# Nanobody variants against an alphaproteobacterial single-stranded DNA-binding protein

Target, single-stranded DNA-binding protein from Alphaproteobacteria: MNNVNLAGRVAKDPETRGAVTTLIVATDRVKLRDGKTYVDDATGYTAKETEFHKVTCFNGLGKAGASRKKGDVVAITGRLHYSSWEDRDGVTRYGCEIIADKIDFF

Starting nanobody (VHH): EVQLVESGGGLVQPGGSLRLSCAASGFTFDDYFMSWVRQAPGKGLEWIGRIFDEWYIKYNPSLKSLVTISRDNSKNTLYLQMNSLRAEDTATYYCARTDILTTEMDYWGQGTTVTVSS

Structure prediction before any mutation:
Amino acid sequence: MNNVNLAGRVAKDPETRGAVTTLIVATDRVKLRDGKTYVDDATGYTAKETEFHKVTCFNGLGKAGASRKKGDVVAITGRLHYSSWEDRDGVTRYGCEIIADKIDFF
Amino acid sequence: EVQLVESGGGLVQPGGSLRLSCAASGFTFDDYFMSWVRQAPGKGLEWIGRIFDEWYIKYNPSLKSLVTISRDNSKNTLYLQMNSLRAEDTATYYCARTDILTTEMDYWGQGTTVTVSS
């Protein structure tokens, strides 16, 4: 089984190329110190770890994804897809993306 | 065309403060991390930090107490506030556009020079 569930916010306006839309979804996780939350001195807010996820949306989901805006809260159901390629210099590059099967808006 | 232009550098006395600006154009500013990097004369590059918004700011731990990074997306401008400046803070300061997935700095400004001298 290859199943991913994310809930987060759209970090920037979607990019659409043909029938394919790319979303970047930010997810937050509260950081703990000795089992407790704490304030991040750098920001003045509760310390959290933010991850940014590439979400690729095809066809009908591509259109649905393209209608989103930065700041929108979304829930994504999809699957992990790893890829590799060689660049022009012969260096192997690696990528990770989530292929969307369902997008819910709020 | 992506352009980044730093300003606000100059001569400042030790213990002084300075705010640098970076004016951005040619791209959707608020879609990117923005970073500050400095290079002291004859030294390598030293990363200062990066910002996405008021909730996501990361600093070089050794500079964290000396600097504050902010941005105004309505003005397409990145800022660096520096306090309690010392001679070792003499450097050229660069802003750089930074990818939010990879953290790669793909476009750099020309830099603004700060000299801290008695």
């Amino acid at each position: 089984m290859n199943n991913v569930n994310l809930a987060g916010r759209v970090a920037k306006d979607p990019e659409t190329r043909g029938a394919v839309t790319t979303l970047i979804v930010a997810t937050d996780r509260v950081k703990l110190r000795d089992g407790k939350t704490y304030v991040d001195d750098a920001t003045g807010y509760t310390a959290k770890e933010t991850e940014f996820h590439k979400v690729t949306c095809f066809n009908g989901l591509g259109k649905a994804g393209a209608s989103r805006k930065k700041g929108d809260v979304v829930a994504i159901t999809g699957r992990l897809h790893y890829s590799s390629w060689e660049d022009r210099d012969g260096v192997t590059r690696y990528g990770c993306e989530i292929i969307a099967d369902k997008i819910d808006f709020f | 065309e992506v352009q980044l232009v730093e300003s606000g550098g100059g001569l400042v006395q030790p213990g002084g403060s300075l705010r640098l600006s970076c004016a951005a154009s040619g791209f959707t500013f608020d879609d990117y991390f923005m970073s500050w990097v400095r290079q002291a004369p004859g030294k390598g590059l030293e990363w200062i930090g990066r910002i996405f918004d008021e909730w996501y700011i990361k600093y070089n731990p050794s500079l964290k107490s000396l600097v504050t990074i902010s941005r105004d997306n309505s003005k397409n401008t990145l800022y660096l506030q520096m306090n309690s400046l010392r001679a070792e803070d003499t450097a050229t300061y660069y802003c750089a556009r930074t990818d939010i997935l990879t953290t790669e700095m793909d476009y750099w400004g020309q830099g603004t020079t700060v000299t801290v001298s008695s």

The site combined target strand residues, including I24, T50, F52 and K54, with loop residues such as A11, K12, A42, T43, Y45 and K70. In the starting model, the binder's CDR1 met K12, K70 and F52, its CDR2 spread from A11 to the loop carrying Y45, and its CDR3 lay over I24 and F52. Numbering is sequential along each chain, not by an antibody scheme, and both chains began with an F52. All structures and binding effects here were computed, and confirming them would take experiments.

## Design 1: D31G

The CDR1 swap D31G gave a predicted gain over the starting design. Binder D31 had rested against target K12, which glycine only grazed. Since contact shrank, the benefit may have come from removing a negative charge near target D13, or from glycine's greater backbone freedom. This design became the reference.

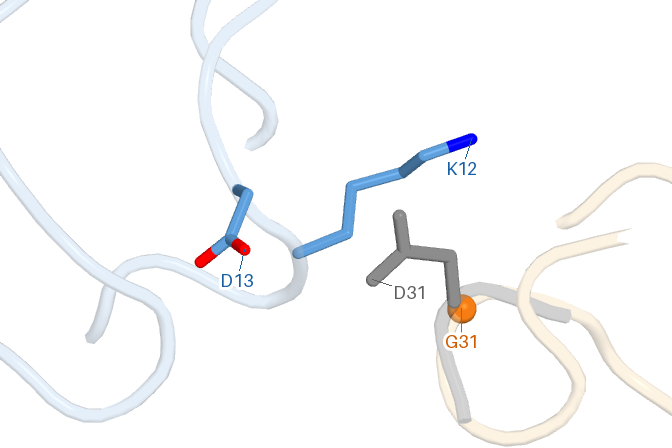
D31G beside target K12 and D13, with the old side chain in gray, the new residue in orange and target residues in blue. Throughout, dashed lines are the polar contacts of just the one model drawn; the discussion ignores those that don't recur across predictions.

## Design 2: W55R

With W55R in CDR2, predicted binding was essentially unchanged. The tryptophan had leaned on target Y45, whereas arginine lay against the like-charged target R9 in a shifted pose. Among other rearrangements, binder D53 moved its salt bridge from target R9 to K70, binder E54 lost its hydrogen bond to Y45, and binder Y56 reached target A26. Gains and losses apparently balanced, and W55 stayed.

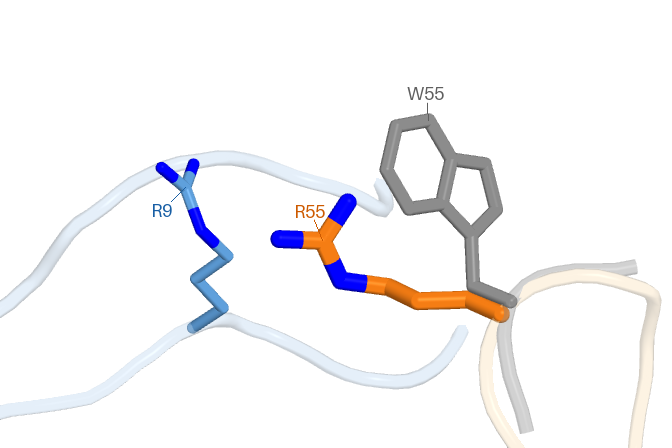
W55R near target R9, with the old binder laid onto the new pose.

## Design 3: F52D

The calculation strongly disfavored F52D in CDR2. The binder's phenyl ring had sat against target A11 and F52, and with aspartate the nanobody could not be placed reliably. A short, charged side chain was probably a poor match for that nonpolar patch. The swap was dropped.

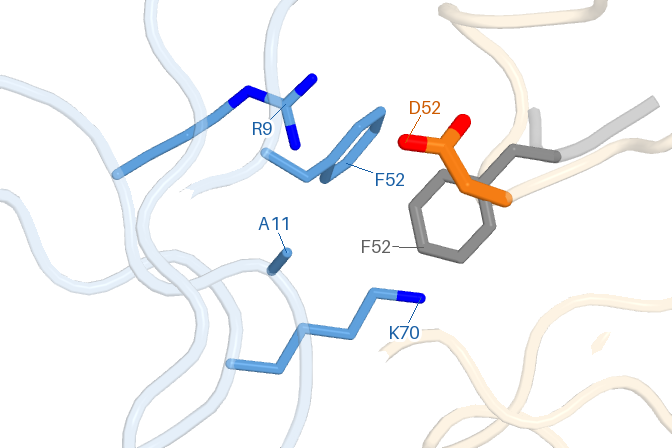
Binder F52D amid target R9, A11, F52 and K70.

## Design 4: F52Y

Predicted binding was much stronger with F52Y. Tyrosine preserved the ring's contacts with target A11 and F52 and added a hydrogen bond to the A11 backbone, a plausible source of the gain. Elsewhere, binder I100 picked up target K12, while binder I57 lost touch with target A42. The reference became D31G/F52Y.

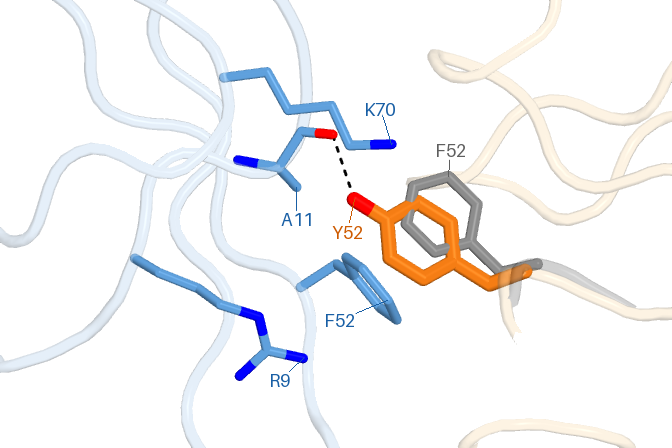
Binder F52Y with target R9, A11, F52 and K70.

## Design 5: D30L

D30L, in CDR1, produced a large predicted loss. Binder D30 had engaged target K70 through a salt bridge, close packing and a backbone hydrogen bond. Leucine cannot pair with a charge, which may have mattered, but the model settled on no dependable arrangement from which to read new contacts. D30 was retained.

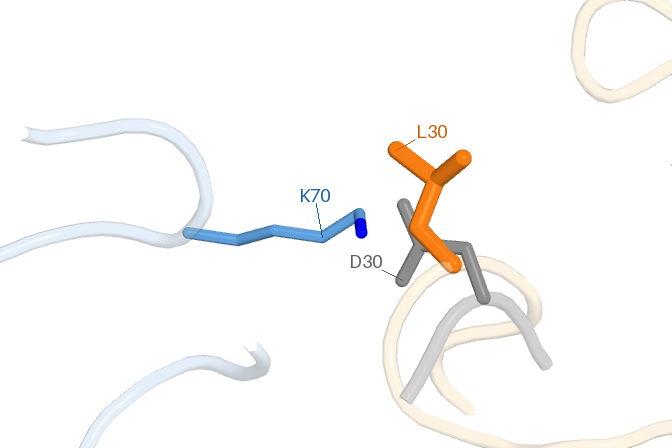
D30L next to target K70.

## Design 6: I100L

The modelled interface improved with I100L in CDR3. Both isomers touched target A11, K12, I24 and F52, so the contacts alone did not explain the difference. Leucine branches farther from the backbone and may have fitted this largely nonpolar surface more comfortably. The swap was carried forward, making D31G/F52Y/I100L the reference.

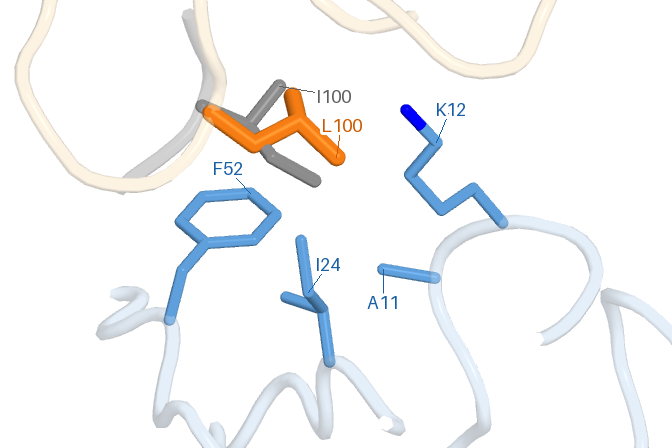
I100L among target A11, K12, I24 and F52.

## Design 7: F33L

The design carrying F33L in CDR1 ranked lower than the reference. Binder F33 had pressed against target F52, but leucine made no consistent contact with the target. The smaller side chain probably lacked the reach and flat face needed to meet that ring, and F33 was kept.

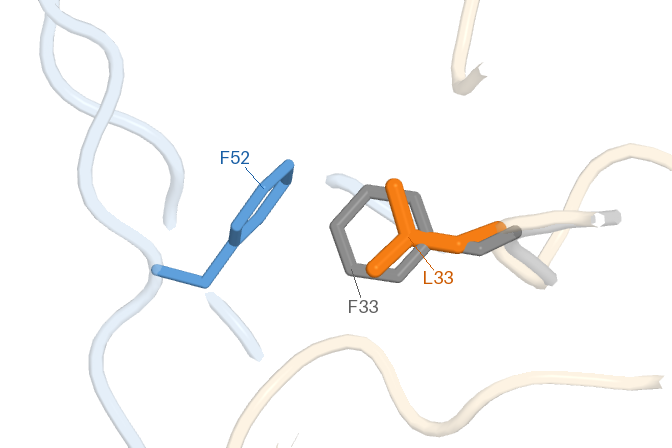
F33L beside target F52.

## Design 8: G31D

Restoring the CDR1 aspartate with G31D made predicted binding weaker. Glycine had only brushed target A11 and K12. Aspartate made fuller contact with K12 but brought its carboxylate close to target D13. This agreed with design 1 and suggested that repulsion outweighed the added packing. G31 remained.

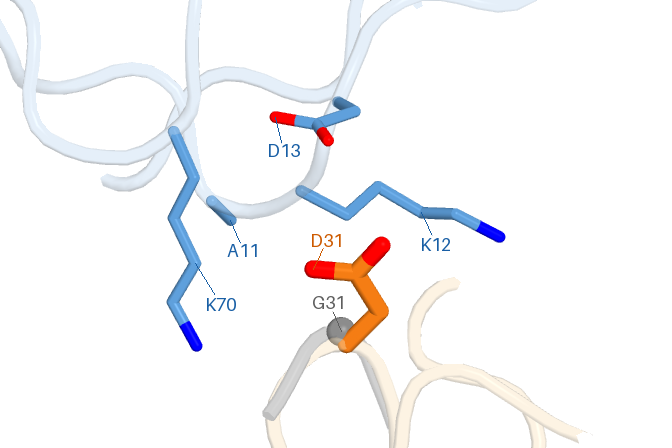
G31D with target A11, K12, D13 and K70.

## Design 9: F33I

F33I was disfavored by the calculation. Isoleucine scarcely reached target F52, against which the CDR1 phenylalanine had rested, and a new salt bridge between binder D53 and target R9 did not make up the difference. Together with F33L, this implied that hydrophobicity alone was insufficient here. The reference was unchanged.

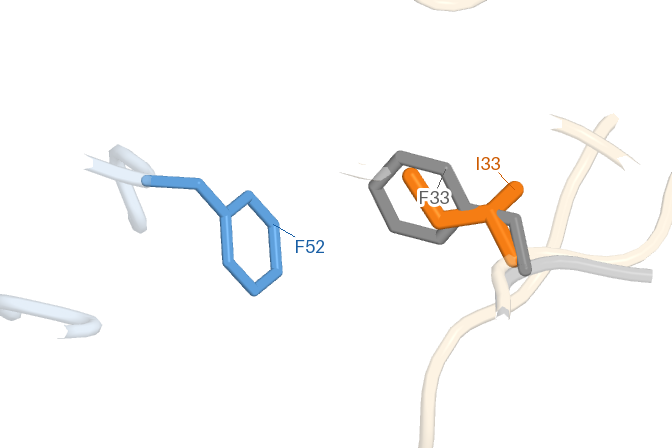
F33I next to target F52.

## Design 10: E54I

The CDR2 swap E54I ranked about level with the reference. Glutamate had formed a hydrogen bond with target Y45, and isoleucine lay against the same residue instead. Tyrosine offers both a polar hydroxyl and a nonpolar ring, so one kind of contact may have substituted for the other. E54 stayed in place.

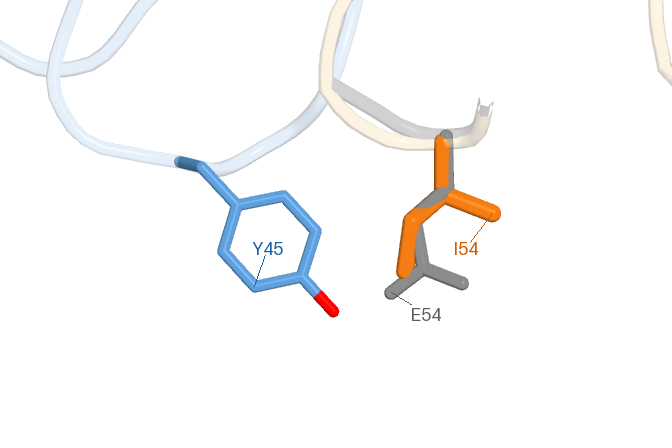
E54I beside target Y45.

## Design 11: L100F

The modelled interface deteriorated sharply with L100F. Phenylalanine met target A11, K12, I24 and F52, just as the CDR3 leucine had, so no missing partner accounted for the result. The larger, rigid ring may have fitted poorly into a space that accommodated leucine and isoleucine. L100 was kept.

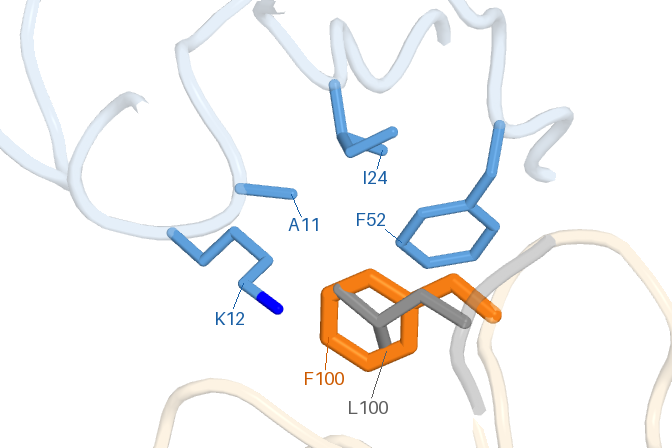
L100F among target A11, K12, I24 and F52.

## Design 12: D30Y

A predicted loss followed D30Y in CDR1. Tyrosine maintained the packing and backbone hydrogen bond with target K70 and also reached target D13, forming a hydrogen bond there. The salt bridge was gone, however, and the new interactions seemed to repay only part of that cost. The swap was not adopted.

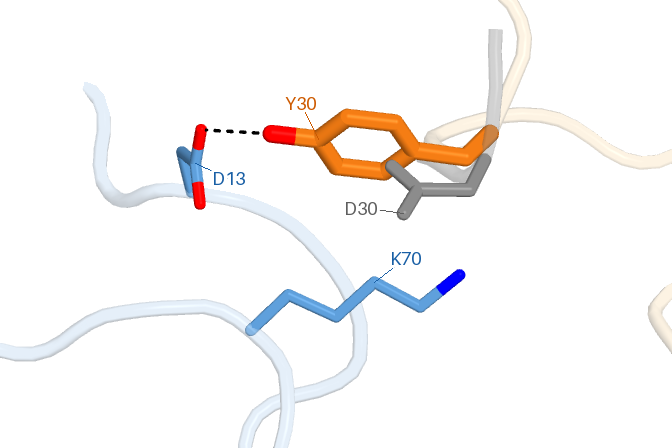
D30Y with target D13 and K70.

## Design 13: D30W

D30W ranked far lower than the reference. Tryptophan also kept the packing and backbone hydrogen bond with target K70 without the salt bridge, but it made no bond to target D13. In addition, binder Y52 lost its packing against target A11. Every replacement tried at position 30 had removed the negative charge, the likeliest shared cause of their losses. D30 stayed.

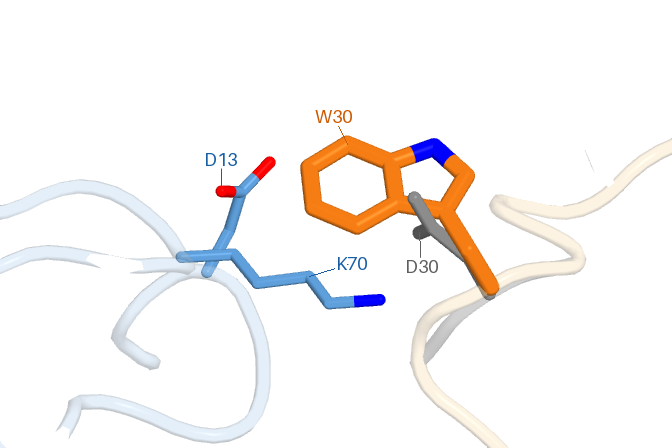
D30W near target D13 and K70.

## Design 14: L101I

L101I, in CDR3, left predicted binding about the same. Either side chain covered target I24, F52, H53 and K54 along the strands. This position appeared less sensitive to branching than its neighbor at 100, and the reference kept L101.

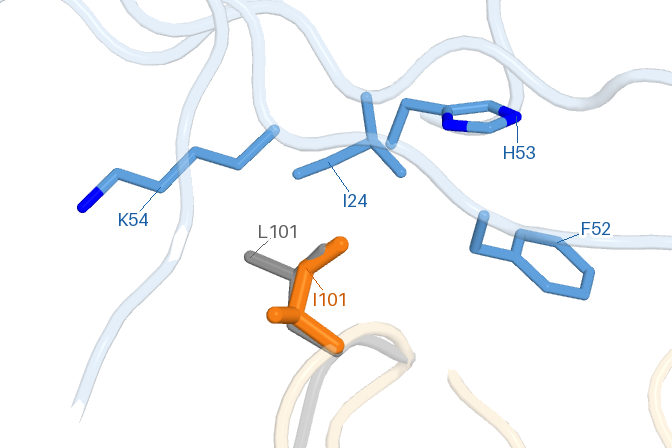
L101I alongside target I24, F52, H53 and K54.

## Design 15: I57H

Predicted binding weakened with I57H in CDR2. Histidine touched target T43 as isoleucine had, and binder Y52 even gained a hydrogen bond to target K70, so the contacts gave no clear explanation. A polar ring may have suited the threonine's methyl group less well than an aliphatic chain did. I57 was retained.

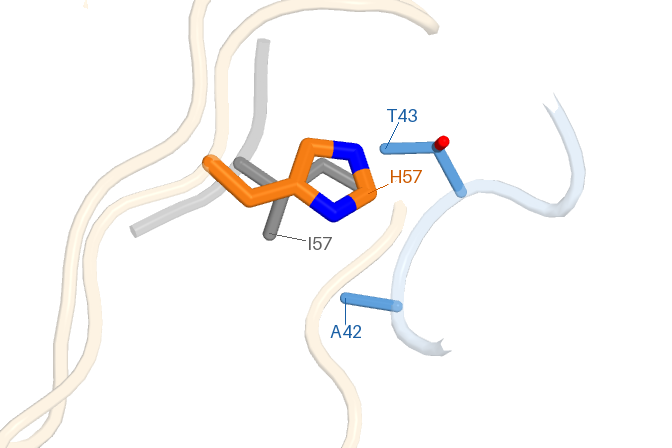
I57H beside target A42 and T43.

## Design 16: Y52F

The CDR2 reversal Y52F brought a predicted loss. Phenylalanine still sat against target A11 and F52, and binder I57 regained target A42, but the hydrogen bond to the A11 backbone disappeared. Although smaller than the gain in design 4, the effect again pointed to the hydroxyl. Y52 was kept.

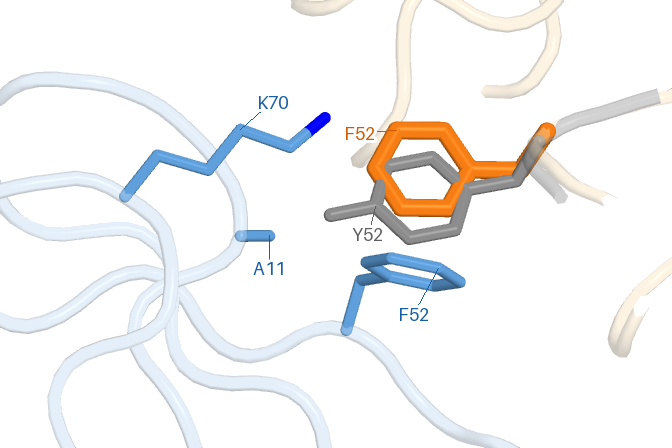
Binder Y52F with target A11, F52 and K70.

## The resulting nanobody

The best design overall was design 6, D31G/F52Y/I100L, which ranked far higher than the start and had a confidently predicted interface. Its model also showed a hydrogen bond from binder Y32 to target K12, and binder K58 close to the like-charged target K31.

Final sequence: EVQLVESGGGLVQPGGSLRLSCAASGFTFDGYFMSWVRQAPGKGLEWIGRIYDEWYIKYNPSLKSLVTISRDNSKNTLYLQMNSLRAEDTATYYCARTDLLTTEMDYWGQGTTVTVSS

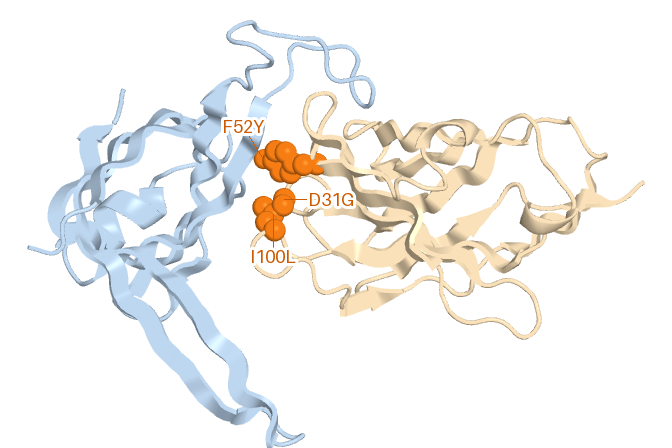
The whole final complex, with the target in pale blue, the binder in pale orange and the changes D31G/F52Y/I100L as orange spheres.

## What the predictions favored

The interface centered on the nonpolar patch around target A11, I24 and F52. There the predictions favored an aromatic ring at binder position 33, a tyrosine at 52 able to hydrogen-bond to the A11 backbone, leucine at 100, and either leucine or isoleucine at 101. The value of a negative charge depended on its neighbors: aspartate was preferred at binder position 30, facing target K70, but glycine at 31, near target D13.

Along the target loop from A42 to Y45, isoleucine was favored over histidine at binder position 57. E54I and W55R made little difference to predicted binding, although the latter moved the pose. Binder Y56, against target T50 and F52, and binder Y59, against target A42, were never varied, so their importance remained untested.

The calculations argued most strongly against aspartate at binder position 52, phenylalanine at 100, and leucine or tryptophan at 30. They also disfavored tyrosine at 30, aspartate at 31, an aliphatic side chain at 33 and removal of the hydroxyl at 52.